# Fitting a minibinder to an ABM domain-containing protein from Aspergillus

The site on this Aspergillus ABM domain-containing protein posed a problem of mixed chemistry. A helical patch of phenylalanine and leucine side chains lay among arginines, glutamines and acidic residues, so a binder had to cover a greasy surface while accommodating its polar neighbors.

Target sequence: MAEIHLIATLRPAPGKAAEVHPSHFLPRFALRRSLFTDLQLRQILCETAENVEQLEPSCLTFLLTECRRPDDTIEFKVIERWASQEALEQHQHKSWLRTMYTAFDERDLLAGPEEIEMLKVISGFTTR

Starting minibinder, 63 residues: SEPWTEESEKEEKEILRLMEILKEKGAEEISYLEGVDSEDIRAMTSKERQIVLPFLRGAVRRN

Predicted complex (target, then binder):
């Protein structure tokens, strides 16, 4: 069976700092509107990564990563490798994954839709 | 404005305690809250502190 490789990109929404948290009470944040969405998105994704590690043995790689963009915003990228298409499909139907997506939507955590890039391996290796 | 209650005080104390633990462990997660002090935590709503708490608890557990 062919392994499945993909990268998911999640971009935190800017948030609504002006309505909930007046800027003059948090000068050290420089009114970073995305702070609370950054924290929530990161925590939820960490919990999902823990579930995948504990409960999905057919997931061969699940790396939650972050990078700081040139505009000083944070992006999360999840680097995934699955033993088969079937393994990936089973993952997509897990209740905790549906709960995760519901939380993203209900709390308006994403600046835009999650981007998923399916990758074809041309060359390289993972573990020696 | 949100009143300061006994629950608010417990939330602040727990946030400060967890931040100290993460600083002692050298955990990278603390950089999300770099420069945040007691005044900043008190300026948060209870909803905002309840966003911060799960993040901190999770970070401590993972470190």
């Amino acid at each position: 069976m062919a392994e499945i490789h993909l990268i998911a990109t999640l971009r935190p929404a800017p948030g609504k700092a002006a309505e909930v948290h007046p800027s003059h009470f948090l000068p050290r944040f420089a009114l970073r509107r995305s702070l609370f969405t950054d924290l929530q998105l990161r925590q939820i994704l960490c919990e999902t990564a823990e579930n995948v590690e504990q409960l999905e043995p057919s997931c061969l790689t699940f790396l939650l990563t972050e990078c700081r963009r040139p505009d000083d915003t944070i992006e999360f990228k999840v680097i995934e490798r699955w033993a088969s298409q079937e393994a990936l499909e089973q993952h997509q139907h897990k209740s905790w994954l549906r709960t995760m997506y519901t939380a993203f939507d209900e709390r308006d955590l994403l600046a835009g839709p999650e981007e998923i890039e399916m990758l074809k391996v041309i060359s390289g290796f993972t573990t020696r | 404005s949100e009143p300061w209650t006994e629950e608010s005080e417990k939330e602040e104390k727990e946030i400060l305690r967890l931040m100290e633990i993460l600083k002692e462990k050298g955990a990278e997660e603390i950089s999300y809250l770099e420069g945040v002090d007691s005044e900043d935590i008190r300026a948060m709503t209870s909803k905002e502190r309840q966003i911060v708490l799960p993040f901190l608890r999770g970070a401590v557990r993972r470190n």

All structures here were predicted, and every effect on binding was computed from those models rather than measured.

In the starting model, the binder's second helix set Tyr32 and Leu33 against the target, while its fourth helix and a nearby loop gathered around target Phe36 and Leu39. A script chose the mutations, and each variant was built on the running best and compared with it.

## V52F and F55Y

The combination of V52F and F55Y was predicted to impair binding severely. Binder Val52 had rested on target Phe36, and binder Phe55 on target Leu39 and Arg42, both from the fourth helix. The variant had no reliable docked position. The added ring at 52 may have crowded the site, or the hydroxyl at 55 may have been awkward to bury.

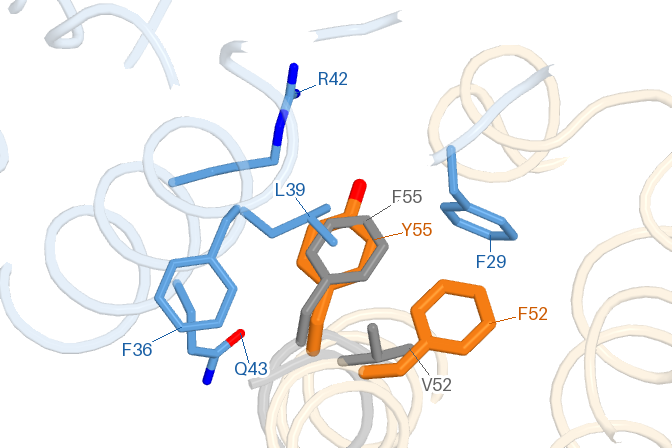
V52F and F55Y near target Phe36, Leu39 and Arg42, with old side chains in gray, new ones in orange and target residues in blue. Dashes in these pictures mark polar contacts in a single prediction; a bond that most other predictions lack is treated as absent in the text.

## S8D and E48Q

With S8D and E48Q, the calculation showed essentially no change. Binder position 8, in the first helix, made no lasting target contact as either residue. In the fourth helix, Gln48 lay against target Phe36 just as Glu48 had, suggesting that the charge was dispensable here. Binder Asp37 and Glu39 gained salt bridges to target Arg28 without net benefit, and the starting design remained the running best.

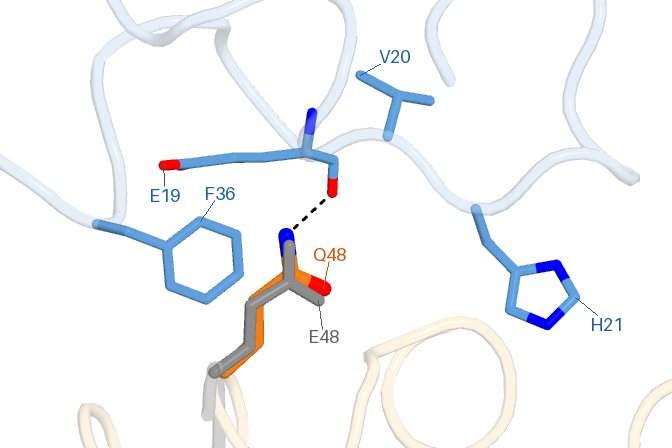
E48Q beside target Val20, His21 and Phe36.

## E29L and E48L

E29L together with E48L underperformed badly in silico. Binder Glu29, in the second helix, had only grazed target Arg42, while Glu48 had leaned on target Phe36. Leucine might seem a natural partner for that ring, but no dependable complex emerged. Both mutations removed a polar tip and a negative charge, and their effects could not be separated.

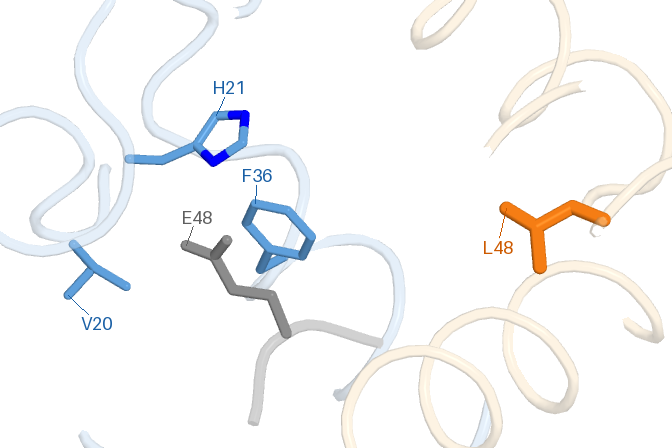
E48L overlaid on the earlier design's pose, near target Val20, His21 and Phe36.

## A43G and F55H

The calculation strongly disfavored A43G with F55H. Binder Ala43, in the third helix, had just brushed target His21, and Phe55 had covered target Leu39 and Arg42. The variant could not be placed with confidence. Histidine is smaller and more polar than phenylalanine, probably a poorer match for leucine, while glycine may have loosened the helix.

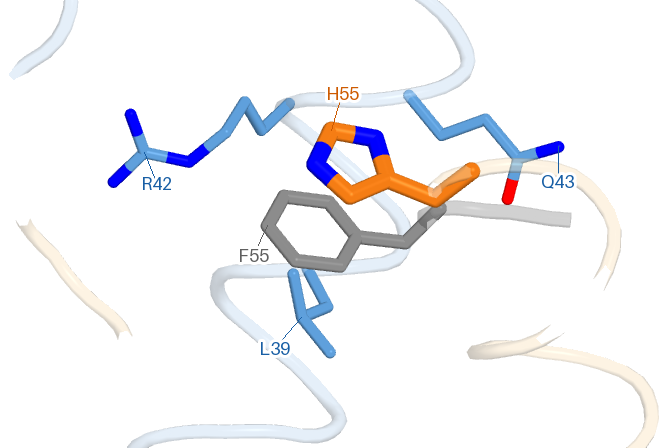
F55H with target Leu39, Arg42 and Gln43.

## E29K

On its own, E29K was predicted to weaken binding sharply. Binder Glu29 had made only marginal contact with target Arg42, yet the lysine variant lacked a trustworthy pose. Charge acts beyond touching distance, so replacing an acid with a base near that arginine plausibly turned attraction into repulsion.

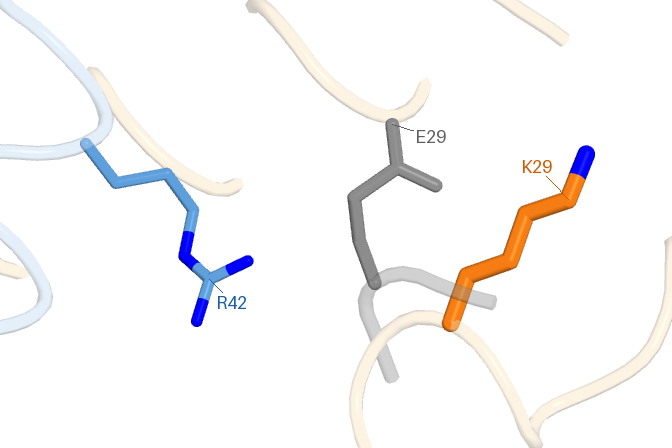
E29K next to target Arg42.

## M44R

M44R fell far short of the running best in silico. From the loop between the third and fourth helices, binder Met44 had laid its flexible, nonpolar chain on target Phe36. With arginine, the prediction settled on no convincing arrangement. Arginine can stack on aromatic rings, but burying its charge here was probably costly.

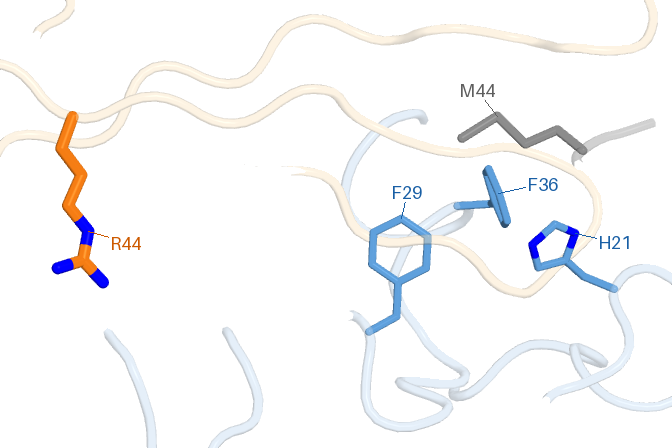
M44R superimposed on the earlier pose, with target His21, Phe29 and Phe36.

## T45M

The mutation T45M was heavily disfavored by the calculation. Binder Thr45, in the same loop, had no consistent target contact, so the contacts did not explain why the docking became uncertain. A threonine just before a helix often caps it with a hydrogen bond, which methionine's side chain cannot replace, though that role was only a possibility here.

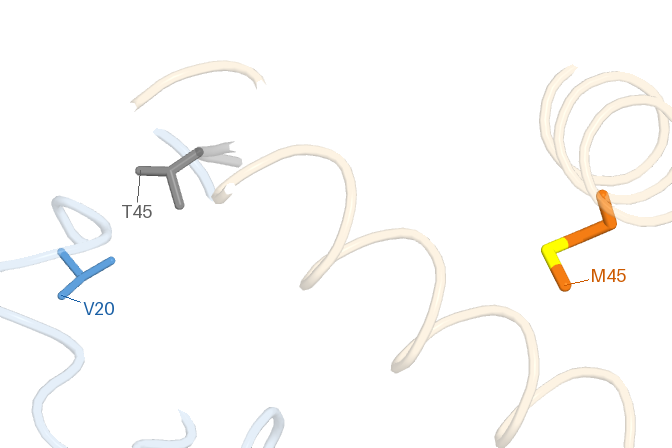
T45M laid onto the earlier pose, near target Val20.

## A43Y and M44H

Pairing A43Y with M44H was predicted to impair binding greatly. Binder Ala43's light touch on target His21 and Met44's contact with target Phe36 gave way to an unreliable model. Adjacent rings may have been hard to fit where the third helix met the loop, and histidine may have lacked methionine's pliable, greasy character.

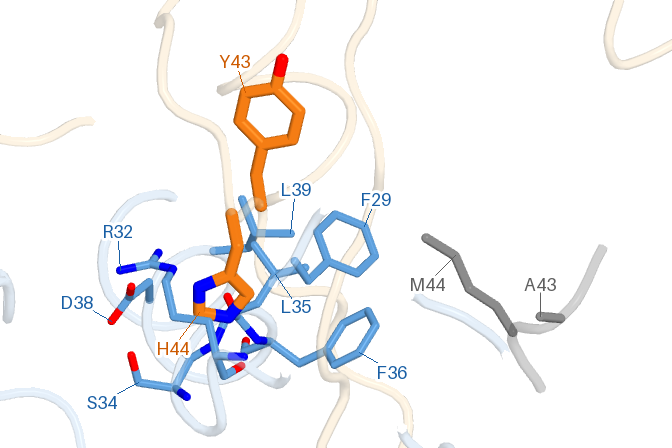
A43Y and M44H placed on the earlier pose, among target Phe29, Leu35, Phe36 and Leu39.

## E29M and Y32F

The variant carrying E29M and Y32F underperformed by a wide margin in silico. Binder Tyr32 had nestled among target Asp38, Leu39, Arg42, Glu66 and Ile74, hydrogen bonding to Arg42 and Glu66. Phe32, lacking the hydroxyl, touched only target Leu35 and Leu39, and binder Met29 lost the faint contact with Arg42.

New contacts from binder Asp40 to target Arg28 and binder Arg62 to target Glu50 did not compensate. The hydroxyl probably anchored the ring among polar neighbors, although the lost charge at 29 could also have contributed.

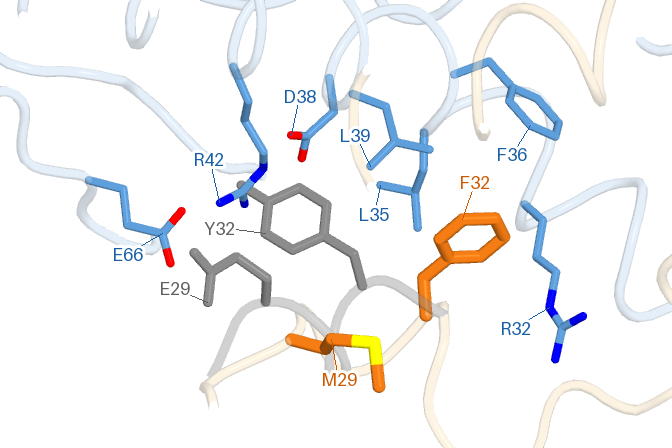
Y32F and E29M with target Leu35, Asp38, Leu39, Arg42 and Glu66.

## F55V and R61E

A large loss of binding was predicted for F55V with R61E. In the fourth helix, binder Phe55 had spanned target Leu39 and Arg42, and binder Arg61 had formed a salt bridge with target Glu50. No credible pose remained. Valine offered much less surface, and glutamate would have faced another acid, so either could have been responsible.

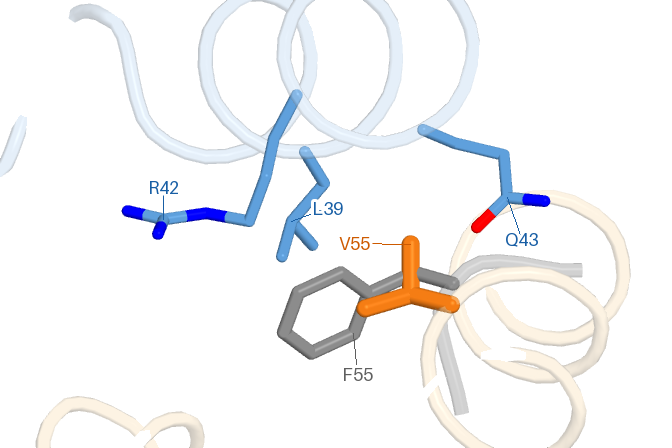
F55V opposite target Leu39, Arg42 and Gln43.

## M44N

The calculation came down firmly against M44N. With asparagine replacing the binder methionine that had touched target Phe36, the complex was poorly defined. Arginine, histidine and asparagine differ in size but are all more polar than methionine, suggesting that this loop position needed a hydrophobic chain.

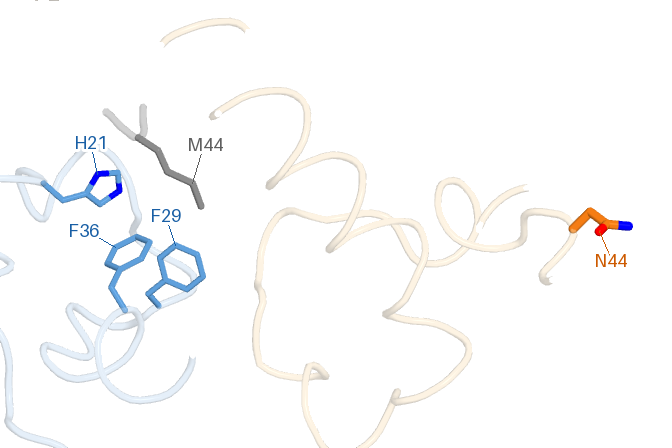
M44N overlaid on the earlier pose, beside target His21, Phe29 and Phe36.

## E48S

E48S, too, was predicted to impair binding substantially. Binder Glu48 had reached target Phe36, whereas the serine variant found no secure placement. Glutamine had been tolerated and leucine had appeared in a disfavored pair, so the position seemed to suit a long side chain with a polar end.

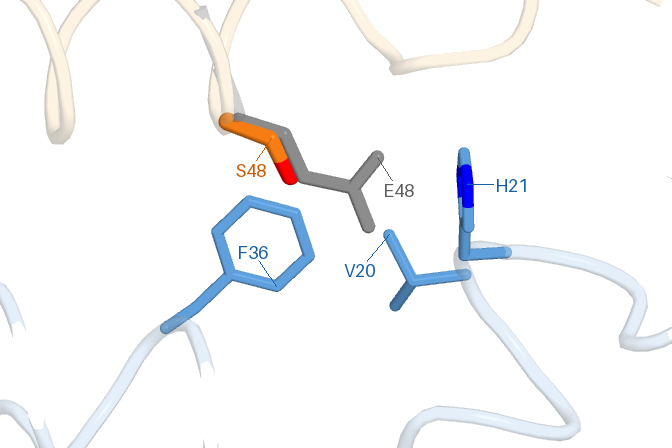
E48S superimposed on the earlier pose, with target Val20, His21 and Phe36.

## E29Y and A43G

In silico, E29Y with A43G underperformed, though less drastically. Binder Tyr29 made no persistent contact where glutamate had skimmed target Arg42, and binder Gly43 brushed target His24 instead of His21. These small shifts explained little, leaving lost charge attraction or a more flexible helix as possible causes.

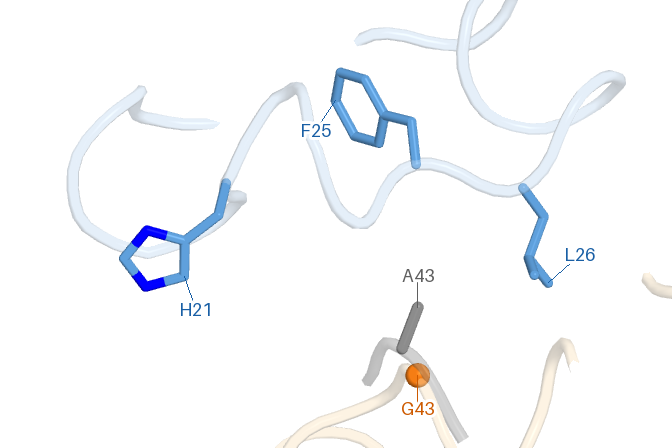
A43G near target His21, Phe25 and Leu26.

## E29D and L33Y

E29D combined with L33Y was strongly disfavored by the calculation. In the second helix, binder Leu33 had met target Leu35, and Glu29 had lain at the edge of target Arg42. The variant's position was uncertain. Aspartate kept the charge but shortened its reach, while tyrosine brought bulk and a hydroxyl to a greasy surface, and either might have hurt.

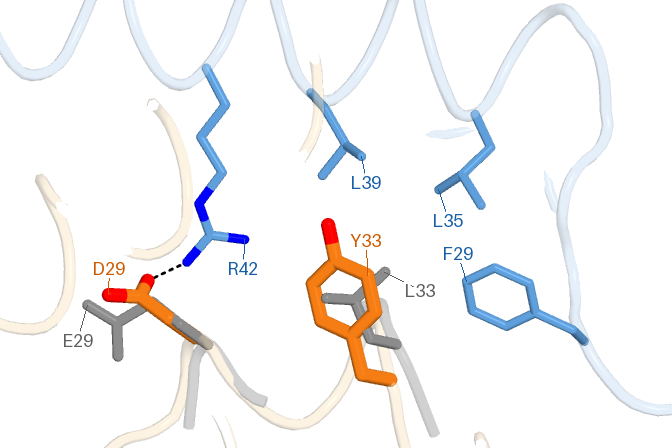
L33Y and E29D with target Phe29, Leu35, Leu39 and Arg42.

## D40T

D40T was predicted to improve binding. Binder Asp40, in the third helix, had made only glancing contact with target Arg28, whereas Thr40 settled against Leu31 in a target loop. An uncharged side chain with a methyl group probably suited that leucine better than a carboxylate did. This variant became the running best, and Thr40 was carried forward.

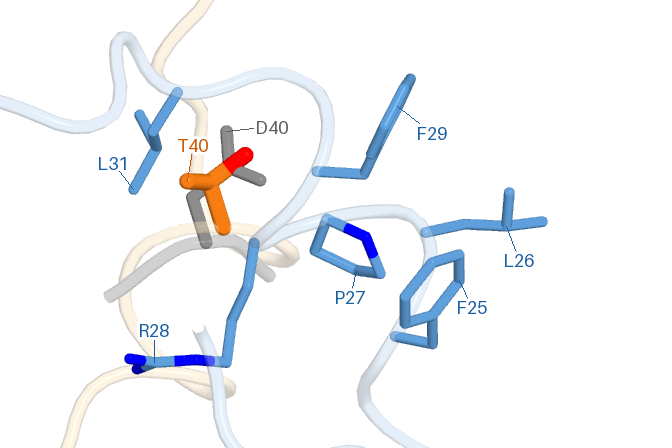
D40T among target Pro27, Arg28, Phe29 and Leu31.

## E48L and I51Y

Adding E48L and I51Y was predicted to impair binding severely. In the running best, binder Glu48 both touched target Phe36 and formed a salt bridge with target Arg28, while Ile51, a helical turn away, contacted target Phe36 and Gln40. The variant yielded no reliable complex. Leucine could not keep the salt bridge, and tyrosine may have overfilled isoleucine's space.

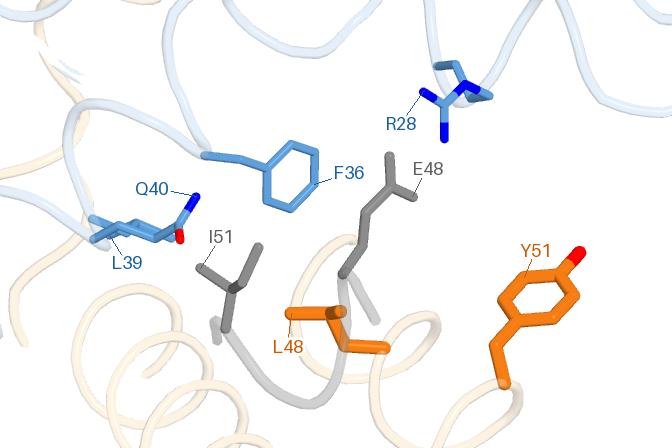
E48L and I51Y laid onto the earlier pose, near target Arg28, Phe36, Leu39 and Gln40.

## E29K on the Thr40 background

Introduced alongside Thr40, E29K again underperformed greatly in silico. This time the binder docked in a shifted position, with Lys29 making no steady target contact. Binder Tyr32 lost its packing against target Glu66, binder Leu33 left target Leu35, and binder Thr40 left target Leu31.

Tyr32 picked up target Leu35, and binder Asp37 paired with target Arg28, but these gains fell short. The shift was consistent with repulsion between the lysine and target Arg42.

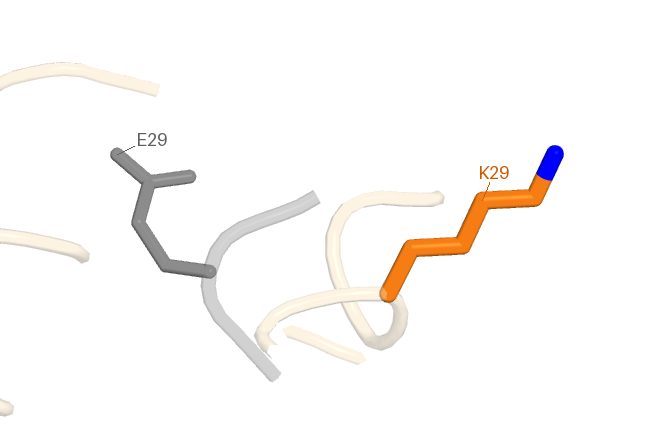
E29K with the old binder laid onto the new pose, where no target residue is close enough to be drawn.

## K23R and L33F

The calculation strongly favored K23R with L33F. Binder position 23, in the first helix, had no sustained target contact before or after. Binder Phe33 lay against target Leu39, where Leu33 had touched Leu35, and binder Tyr32 extended its contacts to Leu35. Binder Glu28 gained a salt bridge to target Arg42, binder Ala43 met target Arg28, and binder Arg62 no longer sat close to the like-charged target Arg42.

A broader nonpolar ring at 33, without the hydroxyl tried earlier, plausibly seated the second helix better. Neither mutation was tested alone, however, so the credit belonged to the pair, and both were kept.

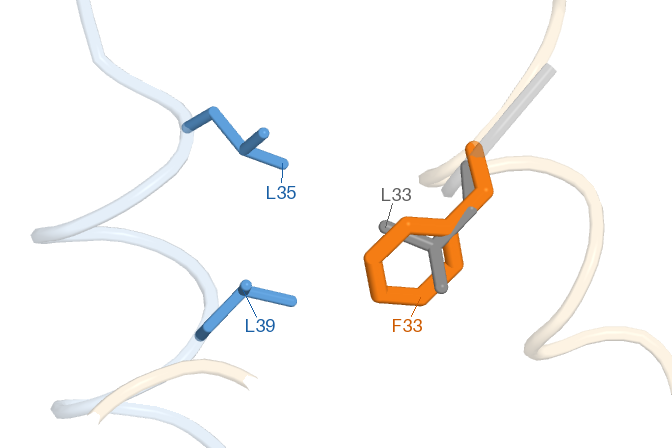
L33F beside target Leu35 and Leu39.

## The resulting design

The best design overall carried K23R, L33F and D40T. It far outperformed the start in silico, and its interface was predicted with confidence.

Final sequence: SEPWTEESEKEEKEILRLMEILREKGAEEISYFEGVDSETIRAMTSKERQIVLPFLRGAVRRN

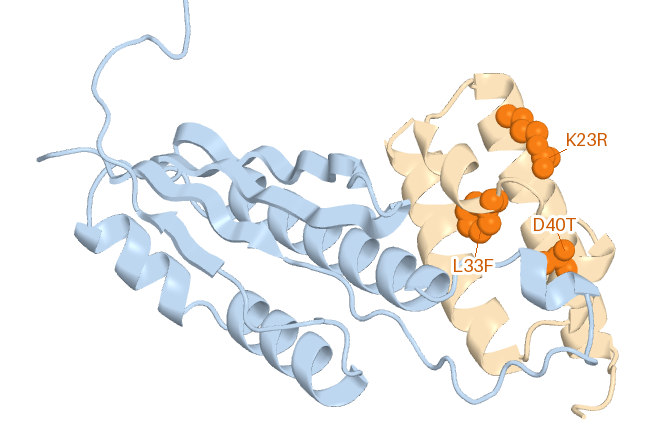
The whole final complex, with the target in pale blue, the binder in pale orange and the side chains changed by K23R, L33F and D40T as orange spheres.

## What this target wants from a binder

The predictions favored close nonpolar cover for the target's greasy patch. Binder Met44, Ile51 and Val52 surrounded target Phe36, binder Phe33 and Phe55 met target Leu39, and binder Thr40 reached target Leu31. Binder Tyr32 joined the nonpolar and polar surfaces, with its ring against target Leu35, Leu39 and Ile74 and a hydrogen bond to target Glu66.

Around that core, the models favored complementary charges. Binder Glu28 and Glu29 paired with target Arg42, and binder Arg61 with target Glu50. Position 48 appeared to need a long, polar-tipped chain, with glutamate able to touch target Phe36 and bridge to target Arg28.

The clearest things to avoid, according to the calculation, were lysine at binder position 29, polar or charged replacements for Met44, serine at 48 and methionine at 45. Evidence from paired mutations also argued, less directly, against removing Tyr32's hydroxyl, replacing Phe55, or putting aromatic rings at 51 and 52.